Designing a minibinder for tRNA pseudouridine synthase B

The target is a bacterial tRNA pseudouridine synthase B.

Target sequence: MSLCRFQGGSGGLNETDFEAGAIIPIDKPPGMTSFDVVRRIRRWTGCRKVGHGGTLDPGATGLLLICTGKATRRFGELMAYDKVYEGVVELGRQTRTDDSEGEIIAVRPVPEFTPEVIRETLHAFEGEIDQVPPIFSALKKKGKPLYRYARKGIPVTPEPRKIRIDEITLLGWRRPDISIRIRCGKGTYIRALARDLGERLGTGGFLKALRRTQIGPYRVDTAPTLEAFGRQLGFHEDFQNG

Starting binder, 66 residues: GAELLYEFTDPSDENERGVAVYRLLDGSFVALELVDGEVIKAKFAKTDAEVVRAYLEFNDEVDAAN

The two are predicted to dock like this:
Amino acid sequence: MSLCRFQGGSGGLNETDFEAGAIIPIDKPPGMTSFDVVRRIRRWTGCRKVGHGGTLDPGATGLLLICTGKATRRFGELMAYDKVYEGVVELGRQTRTDDSEGEIIAVRPVPEFTPEVIRETLHAFEGEIDQVPPIFSALKKKGKPLYRYARKGIPVTPEPRKIRIDEITLLGWRRPDISIRIRCGKGTYIRALARDLGERLGTGGFLKALRRTQIGPYRVDTAPTLEAFGRQLGFHEDFQNG
Amino acid sequence: GAELLYEFTDPSDENERGVAVYRLLDGSFVALELVDGEVIKAKFAKTDAEVVRAYLEFNDEVDAAN
């Protein structure tokens, strides 16, 4: 079936509803890539044109915006939104990728900081700052590296770039873990923030957990999980991976 | 490497077109138009406005091809 039934849809659940365009906020489970989510929604809806409006790393959870049909033209709007994240930074260890995916490359002692020291350190990242991006995964399509086609002009060395962090809130401190909420502009890498926070504290650090809770007007607390969305369409899949 | 910002393709049809946009390590972008997983066009951009225009151009070409 090219379209599944939606509860409450006026015009039914035919292909026209998705081709006319929808932005579907999804609470992404851990262990899936952003494209894994797109692929499932394409299968469930039968819509030929489905994409997402901002990648979320496989280990991360939270808000991913799926665009169908004509809504794929709203890329610029979605890219420009501010975001809110909640994250856990583990001090005392550094990883190659600045998150849990990479191997540990350094271990350093973690003292018992006061919450006040941690808050002061976090405050130093607020505003417009320079950020060196983390290591990205190699780009591939069907086993072929992206740079085979566009290798000329592809930079290979990370460069600092301006980002805006509007607010960082300390949510909890239990050594070695710092829990934070970050409100920020586009192009901010929370992995890099975790690395830089650990370095400023003298301990090293990496991003242990990440959840995107808001993209512009969209909020994760009103978004269905991928599983729940599938059930609304009449599909029953188990996403307990990992 | 580069960060994938946006991607769509149709996995059920080997002749389907798609668009991908990546942010590069220096903060610039590349927009790609794809057919069956192969890059057929690429446009580099220095600014958000430039990459949005490139994306929309490729997105329209995907529509025209269907």

Every structure and binding outcome here is computed rather than measured.

Problem: What happens to predicted binding if we go with D26L in the binder?

Solution: It gets weaker. Binder D26 sits in a loop against target P155 and E159, and leucine keeps both contacts. Next door, however, binder L24 loses target I154 and P155, and binder L25 loses V156. New contacts elsewhere, including a salt bridge from binder E16 to target R42, apparently do not compensate. Aspartate may help the loop hold its shape, so the starting design stays the running best.

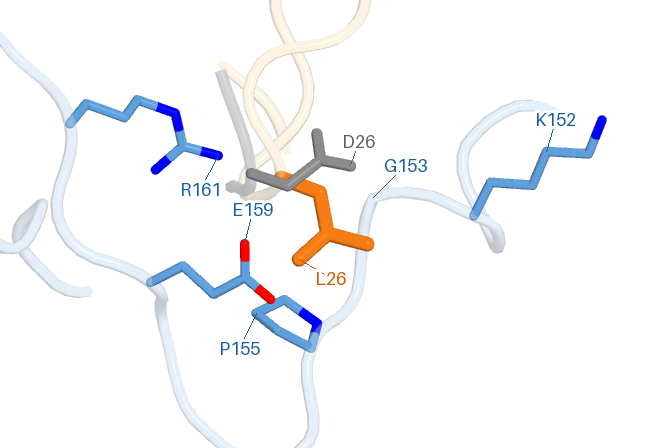
D26L near target P155, E159 and R161, with the old side chain gray, the new one orange and target residues blue. Here and below, any dashes link polar atoms that lie close in one sampled model; the description keeps to bonds found in a majority of the models.

Problem: Is the D60Y mutant worth pursuing for predicted binding?

Solution: No, it fares far worse. D60, in the binder's helix, forms a salt bridge with target R73. Tyrosine replaces that small negative group with a bulky neutral ring, and the mutant cannot be placed reliably on the target. The charge pair probably helps anchor the helix.

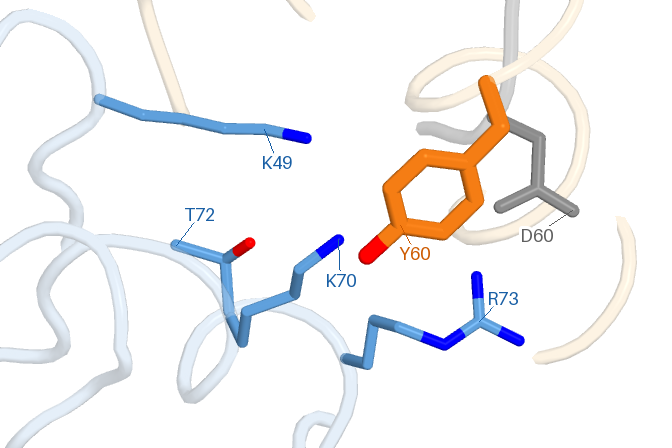
D60Y laid onto the earlier design's pose, near target K49, T72 and R73.

Problem: Where does D63F stand relative to the running best in modelled binding?

Solution: Far behind. Binder D63, a turn further along the helix, pairs with target K49. Phenylalanine cannot form that salt bridge, and again no trustworthy binding position emerges. This basic patch seems to favor acidic partners over aromatic ones.

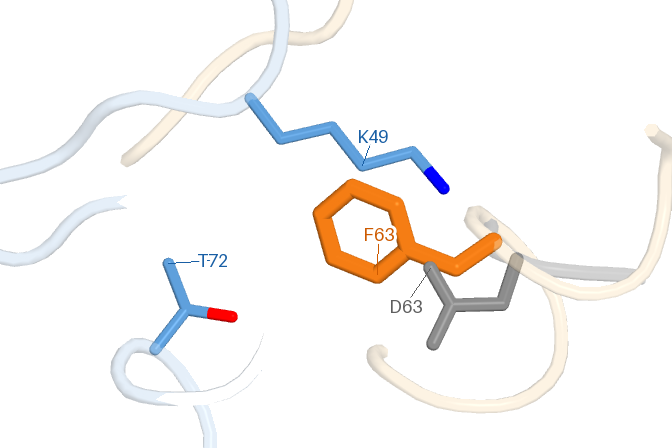
D63F near target K49 and T72.

Problem: Is P11V a favorable change for predicted binding?

Solution: Yes, strongly, and it becomes the running best. Binder P11, in the first strand, rests against target R42. Valine keeps that contact and adds backbone hydrogen bonding with target R48. Proline has no backbone NH to donate, whereas valine has one and is well suited to strands. The mutation probably lets this strand pair more fully with the target, outweighing the lost contact between binder L24 and target I154.

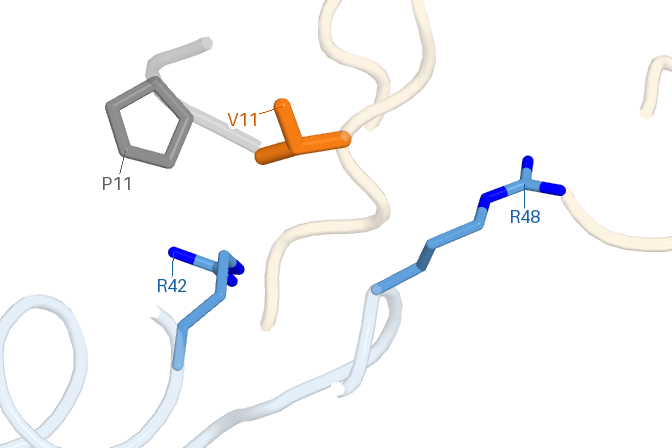
P11V near target R42 and R48, with the old binder laid onto the new pose.

Problem: Does the E7M mutant lose predicted affinity?

Solution: No, it is about preserved. In the running best, which now carries V11, E7 of the binder's first strand lies against target F35 and H52 and hydrogen bonds to H52 through both backbone and side chain. Methionine gives up the side-chain bond but keeps the backbone pairing and the packing. A long, flexible side chain seems sufficient even without a charge. With no clear gain, E7 stays.

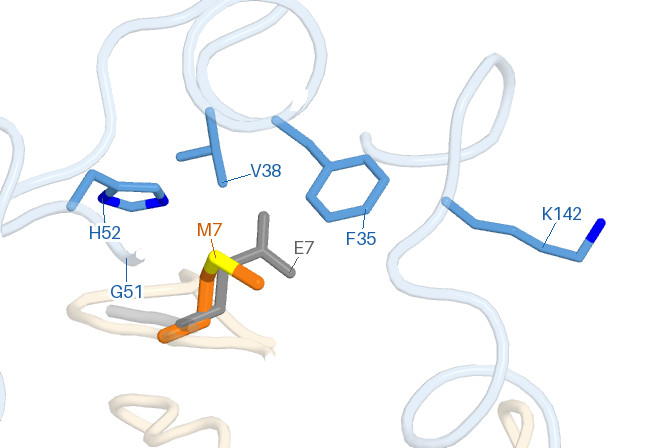
E7M near target F35, G51 and H52.

Problem: What happens to computed binding with E7D instead?

Solution: It gets much weaker. Aspartate keeps the charge and the hydrogen bonding to target H52 but, being a carbon shorter, no longer packs against F35 or H52. Together with the methionine result, this suggests that reach and nonpolar contact matter more than charge at binder position 7.

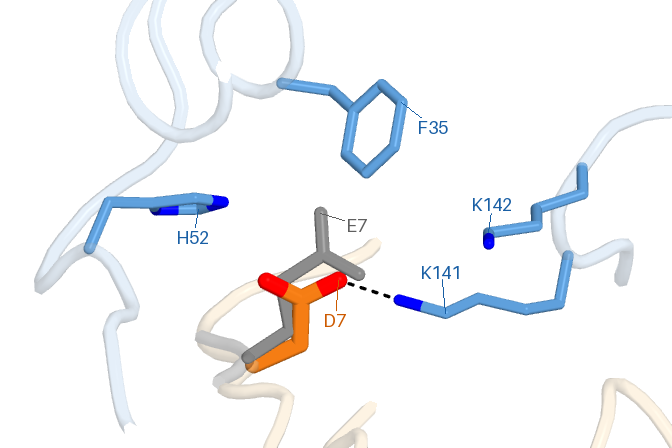
E7D near target F35 and H52.

Problem: Is L32F worth pursuing for predicted binding?

Solution: Not for binding, which is roughly unchanged. L32, in the binder's third strand, touches target L146. The larger phenylalanine also reaches L139 and A150. This nonpolar patch accommodates the ring, but the added contact brings no clear benefit, and leucine is retained.

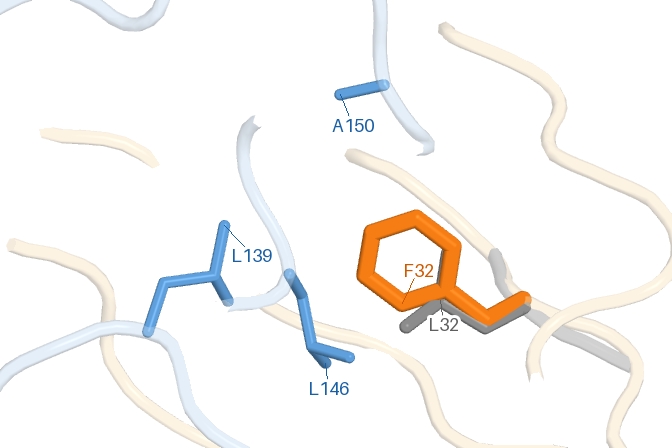
L32F near target L139, L146 and A150.

Problem: How does G1E compare with the running best in modelled binding?

Solution: The two are about level. Glycine at the binder's N-terminus only grazes target F136, S137, I154 and P155. Glutamate pairs its backbone with target I135 and hydrogen bonds to Y147, which also bonds to the backbone of binder A2. Meanwhile, binder E3 and L25 both lose their packing on target F136. Gains and losses may cancel, and the mutation is not kept.

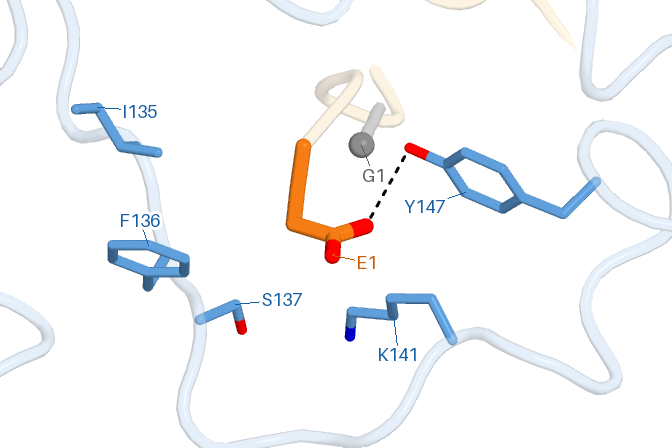
G1E near target I135, F136 and Y147.

Problem: Is V30N favorable for predicted binding?

Solution: It is neutral, so valine stays. V30, in the binder's third strand, makes only glancing contact with target L146. Asparagine lies against target A150 and hydrogen bonds to its backbone, while binder L25 loses T157. A new hydrogen bond may be worth little when both partners must give up water to form it.

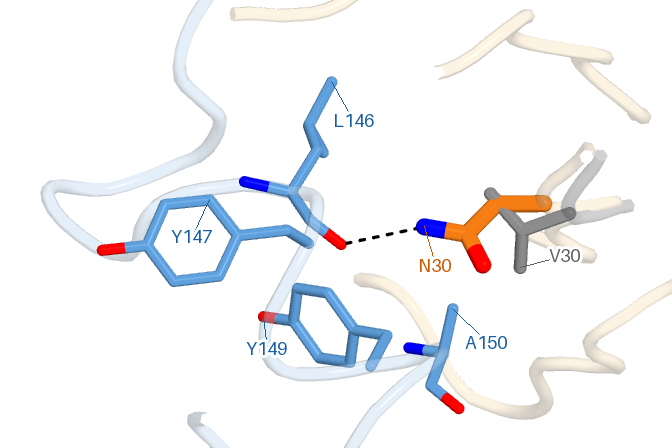
V30N near target L146 and A150.

Problem: Does Y55I cost or gain predicted affinity?

Solution: It costs affinity and is dropped. Y55, in the binder's helix, packs against target T72 and F75 and hydrogen bonds to the T72 backbone. Isoleucine, shorter and lacking a hydroxyl, keeps only F75. Binder V21 and V52 also lose F75, although L5 picks it up and Y6 takes over a bond to T72. That rearrangement seems a poor substitute for a polar-tipped ring spanning both target residues.

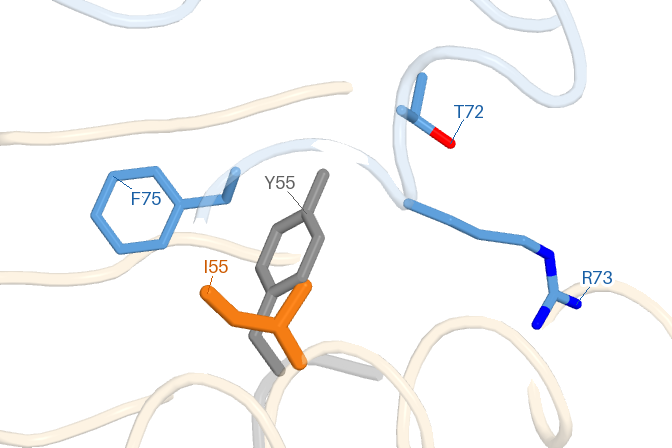
Y55I near target T72, R73 and F75.

Problem: What happens to modelled binding if we go with V30L?

Solution: Very little, and the running best stands. Where binder V30 skims target L146, leucine skims L146, A150 and I154 without settling against any of them. A distant salt bridge appears between binder E16 and target K142, to no evident advantage.

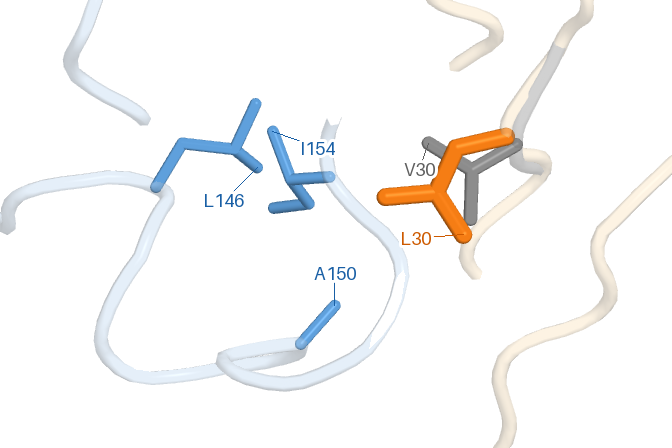
V30L near target L146, A150 and I154.

Problem: Is the Y6Q mutant worth pursuing for predicted binding?

Solution: Not on that ground, as it comes out about the same. Y6, in the binder's first strand, covers target G53, G54, F75, L78 and M79. Glutamine packs only against G53 and F75 but adds a hydrogen bond to the G53 backbone. That bond may offset the smaller nonpolar surface. Tyrosine is retained, though its ring appears replaceable.

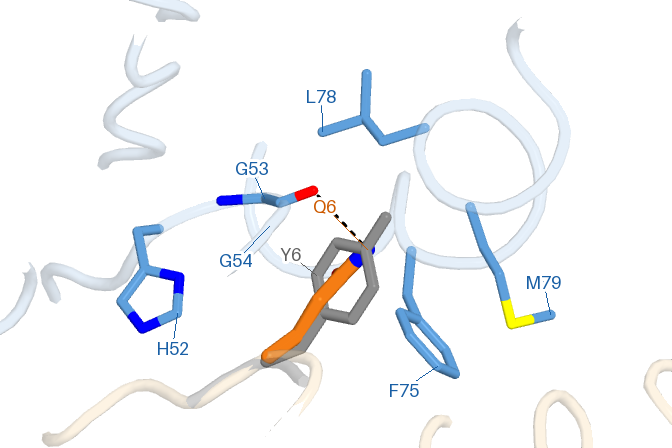
Y6Q near target G53, F75, L78 and M79.

Problem: Where does V30T stand against the running best in computed binding?

Solution: Level with it, so nothing is carried forward. Threonine has valine's branched shape with a hydroxyl in place of a methyl, and it turns the light touch on target L146 into closer packing. Since asparagine and leucine are also neutral, binder position 30 seems to contribute little.

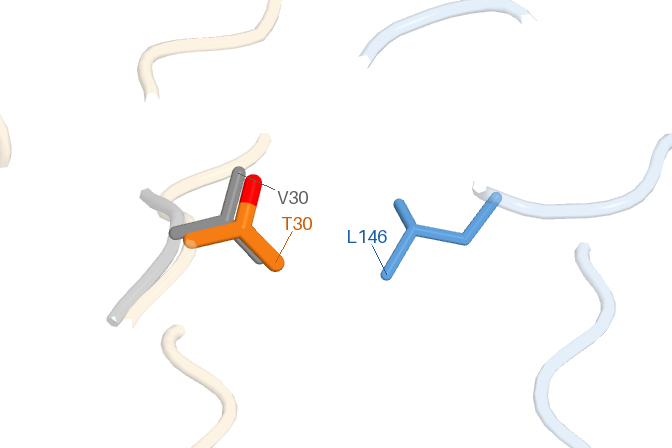
V30T near target L146.

Problem: Is A2I a favorable change for predicted binding?

Solution: It is neither favorable nor harmful, and alanine stays. A2, in the binder's N-terminal loop, just brushes target F136 and L146. Isoleucine nestles against L139, L146, Y147 and I154 and makes a backbone hydrogen bond to S137, while binder G1 pairs with target P134 and I135. As with G1E, however, binder E3 and L25 come away from F136, which may cancel the gain.

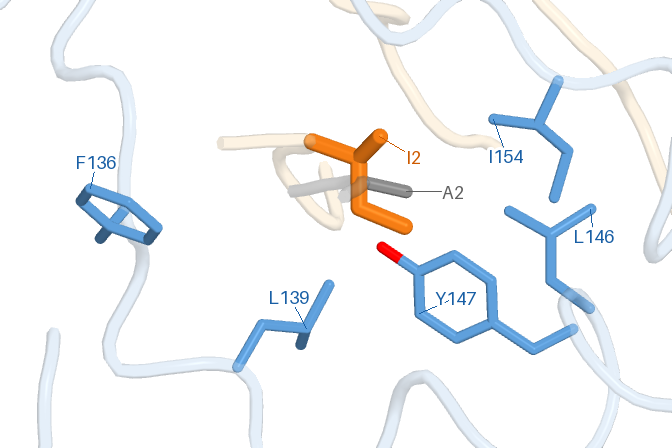
A2I near target F136, L139, L146, Y147 and I154.

Problem: Does the L56N mutant lose predicted affinity?

Solution: No, it gains affinity and becomes the running best. L56, in the binder's helix, packs against target R73, whereas asparagine hardly reaches it. Instead, binder N59 packs against R73 and binder D63 forms a salt bridge with it. Farther off, binder Y22 gains target K141, while binder Y6, V21 and D48 lose G53, F75 and M79, respectively. A polar neighbor may leave the arginine freer to meet the helix's acidic residues, though the contacts do not establish the cause.

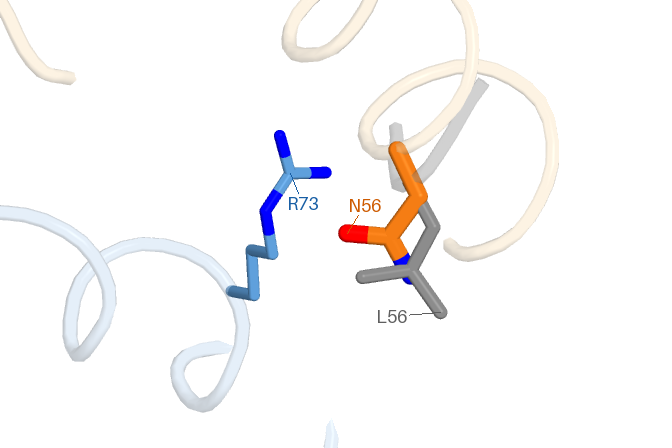
L56N near target R73.

The best design overall carries P11V and L56N and is predicted to bind far better than the starting binder.

Final sequence: GAELLYEFTDVSDENERGVAVYRLLDGSFVALELVDGEVIKAKFAKTDAEVVRAYNEFNDEVDAAN

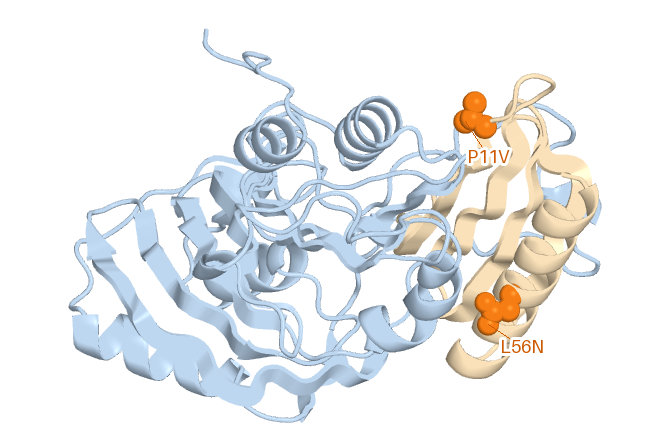
The final complex, with the target pale blue, the binder pale orange and the side chains that differ from the start as orange spheres.

For this target, the predictions favor a first strand that pairs its backbone with target R48, V50, H52 and G54. Binder position 11 does far better with valine than proline, probably because its backbone can donate a hydrogen bond. Position 7 needs a side chain long enough to lie against target F35 and H52: glutamate or methionine serves, while aspartate is best avoided.

Along the binder's helix, the predictions favor acidic residues at 60 and 63 facing target R73 and K49, and disfavor the aromatic replacements tried there. They prefer tyrosine to isoleucine at 55, where it reaches target T72, and polar asparagine to leucine at 56. In the binder loop that lies along target P155 to E159, aspartate at 26 is preferred to leucine.

Binder positions 1, 2, 6, 30 and 32 tolerate the mutations tried, but extra contacts around target L146 and Y147 bring no clear predicted gain. The models favor backbone pairing, adequate reach and matched charges over added bulk.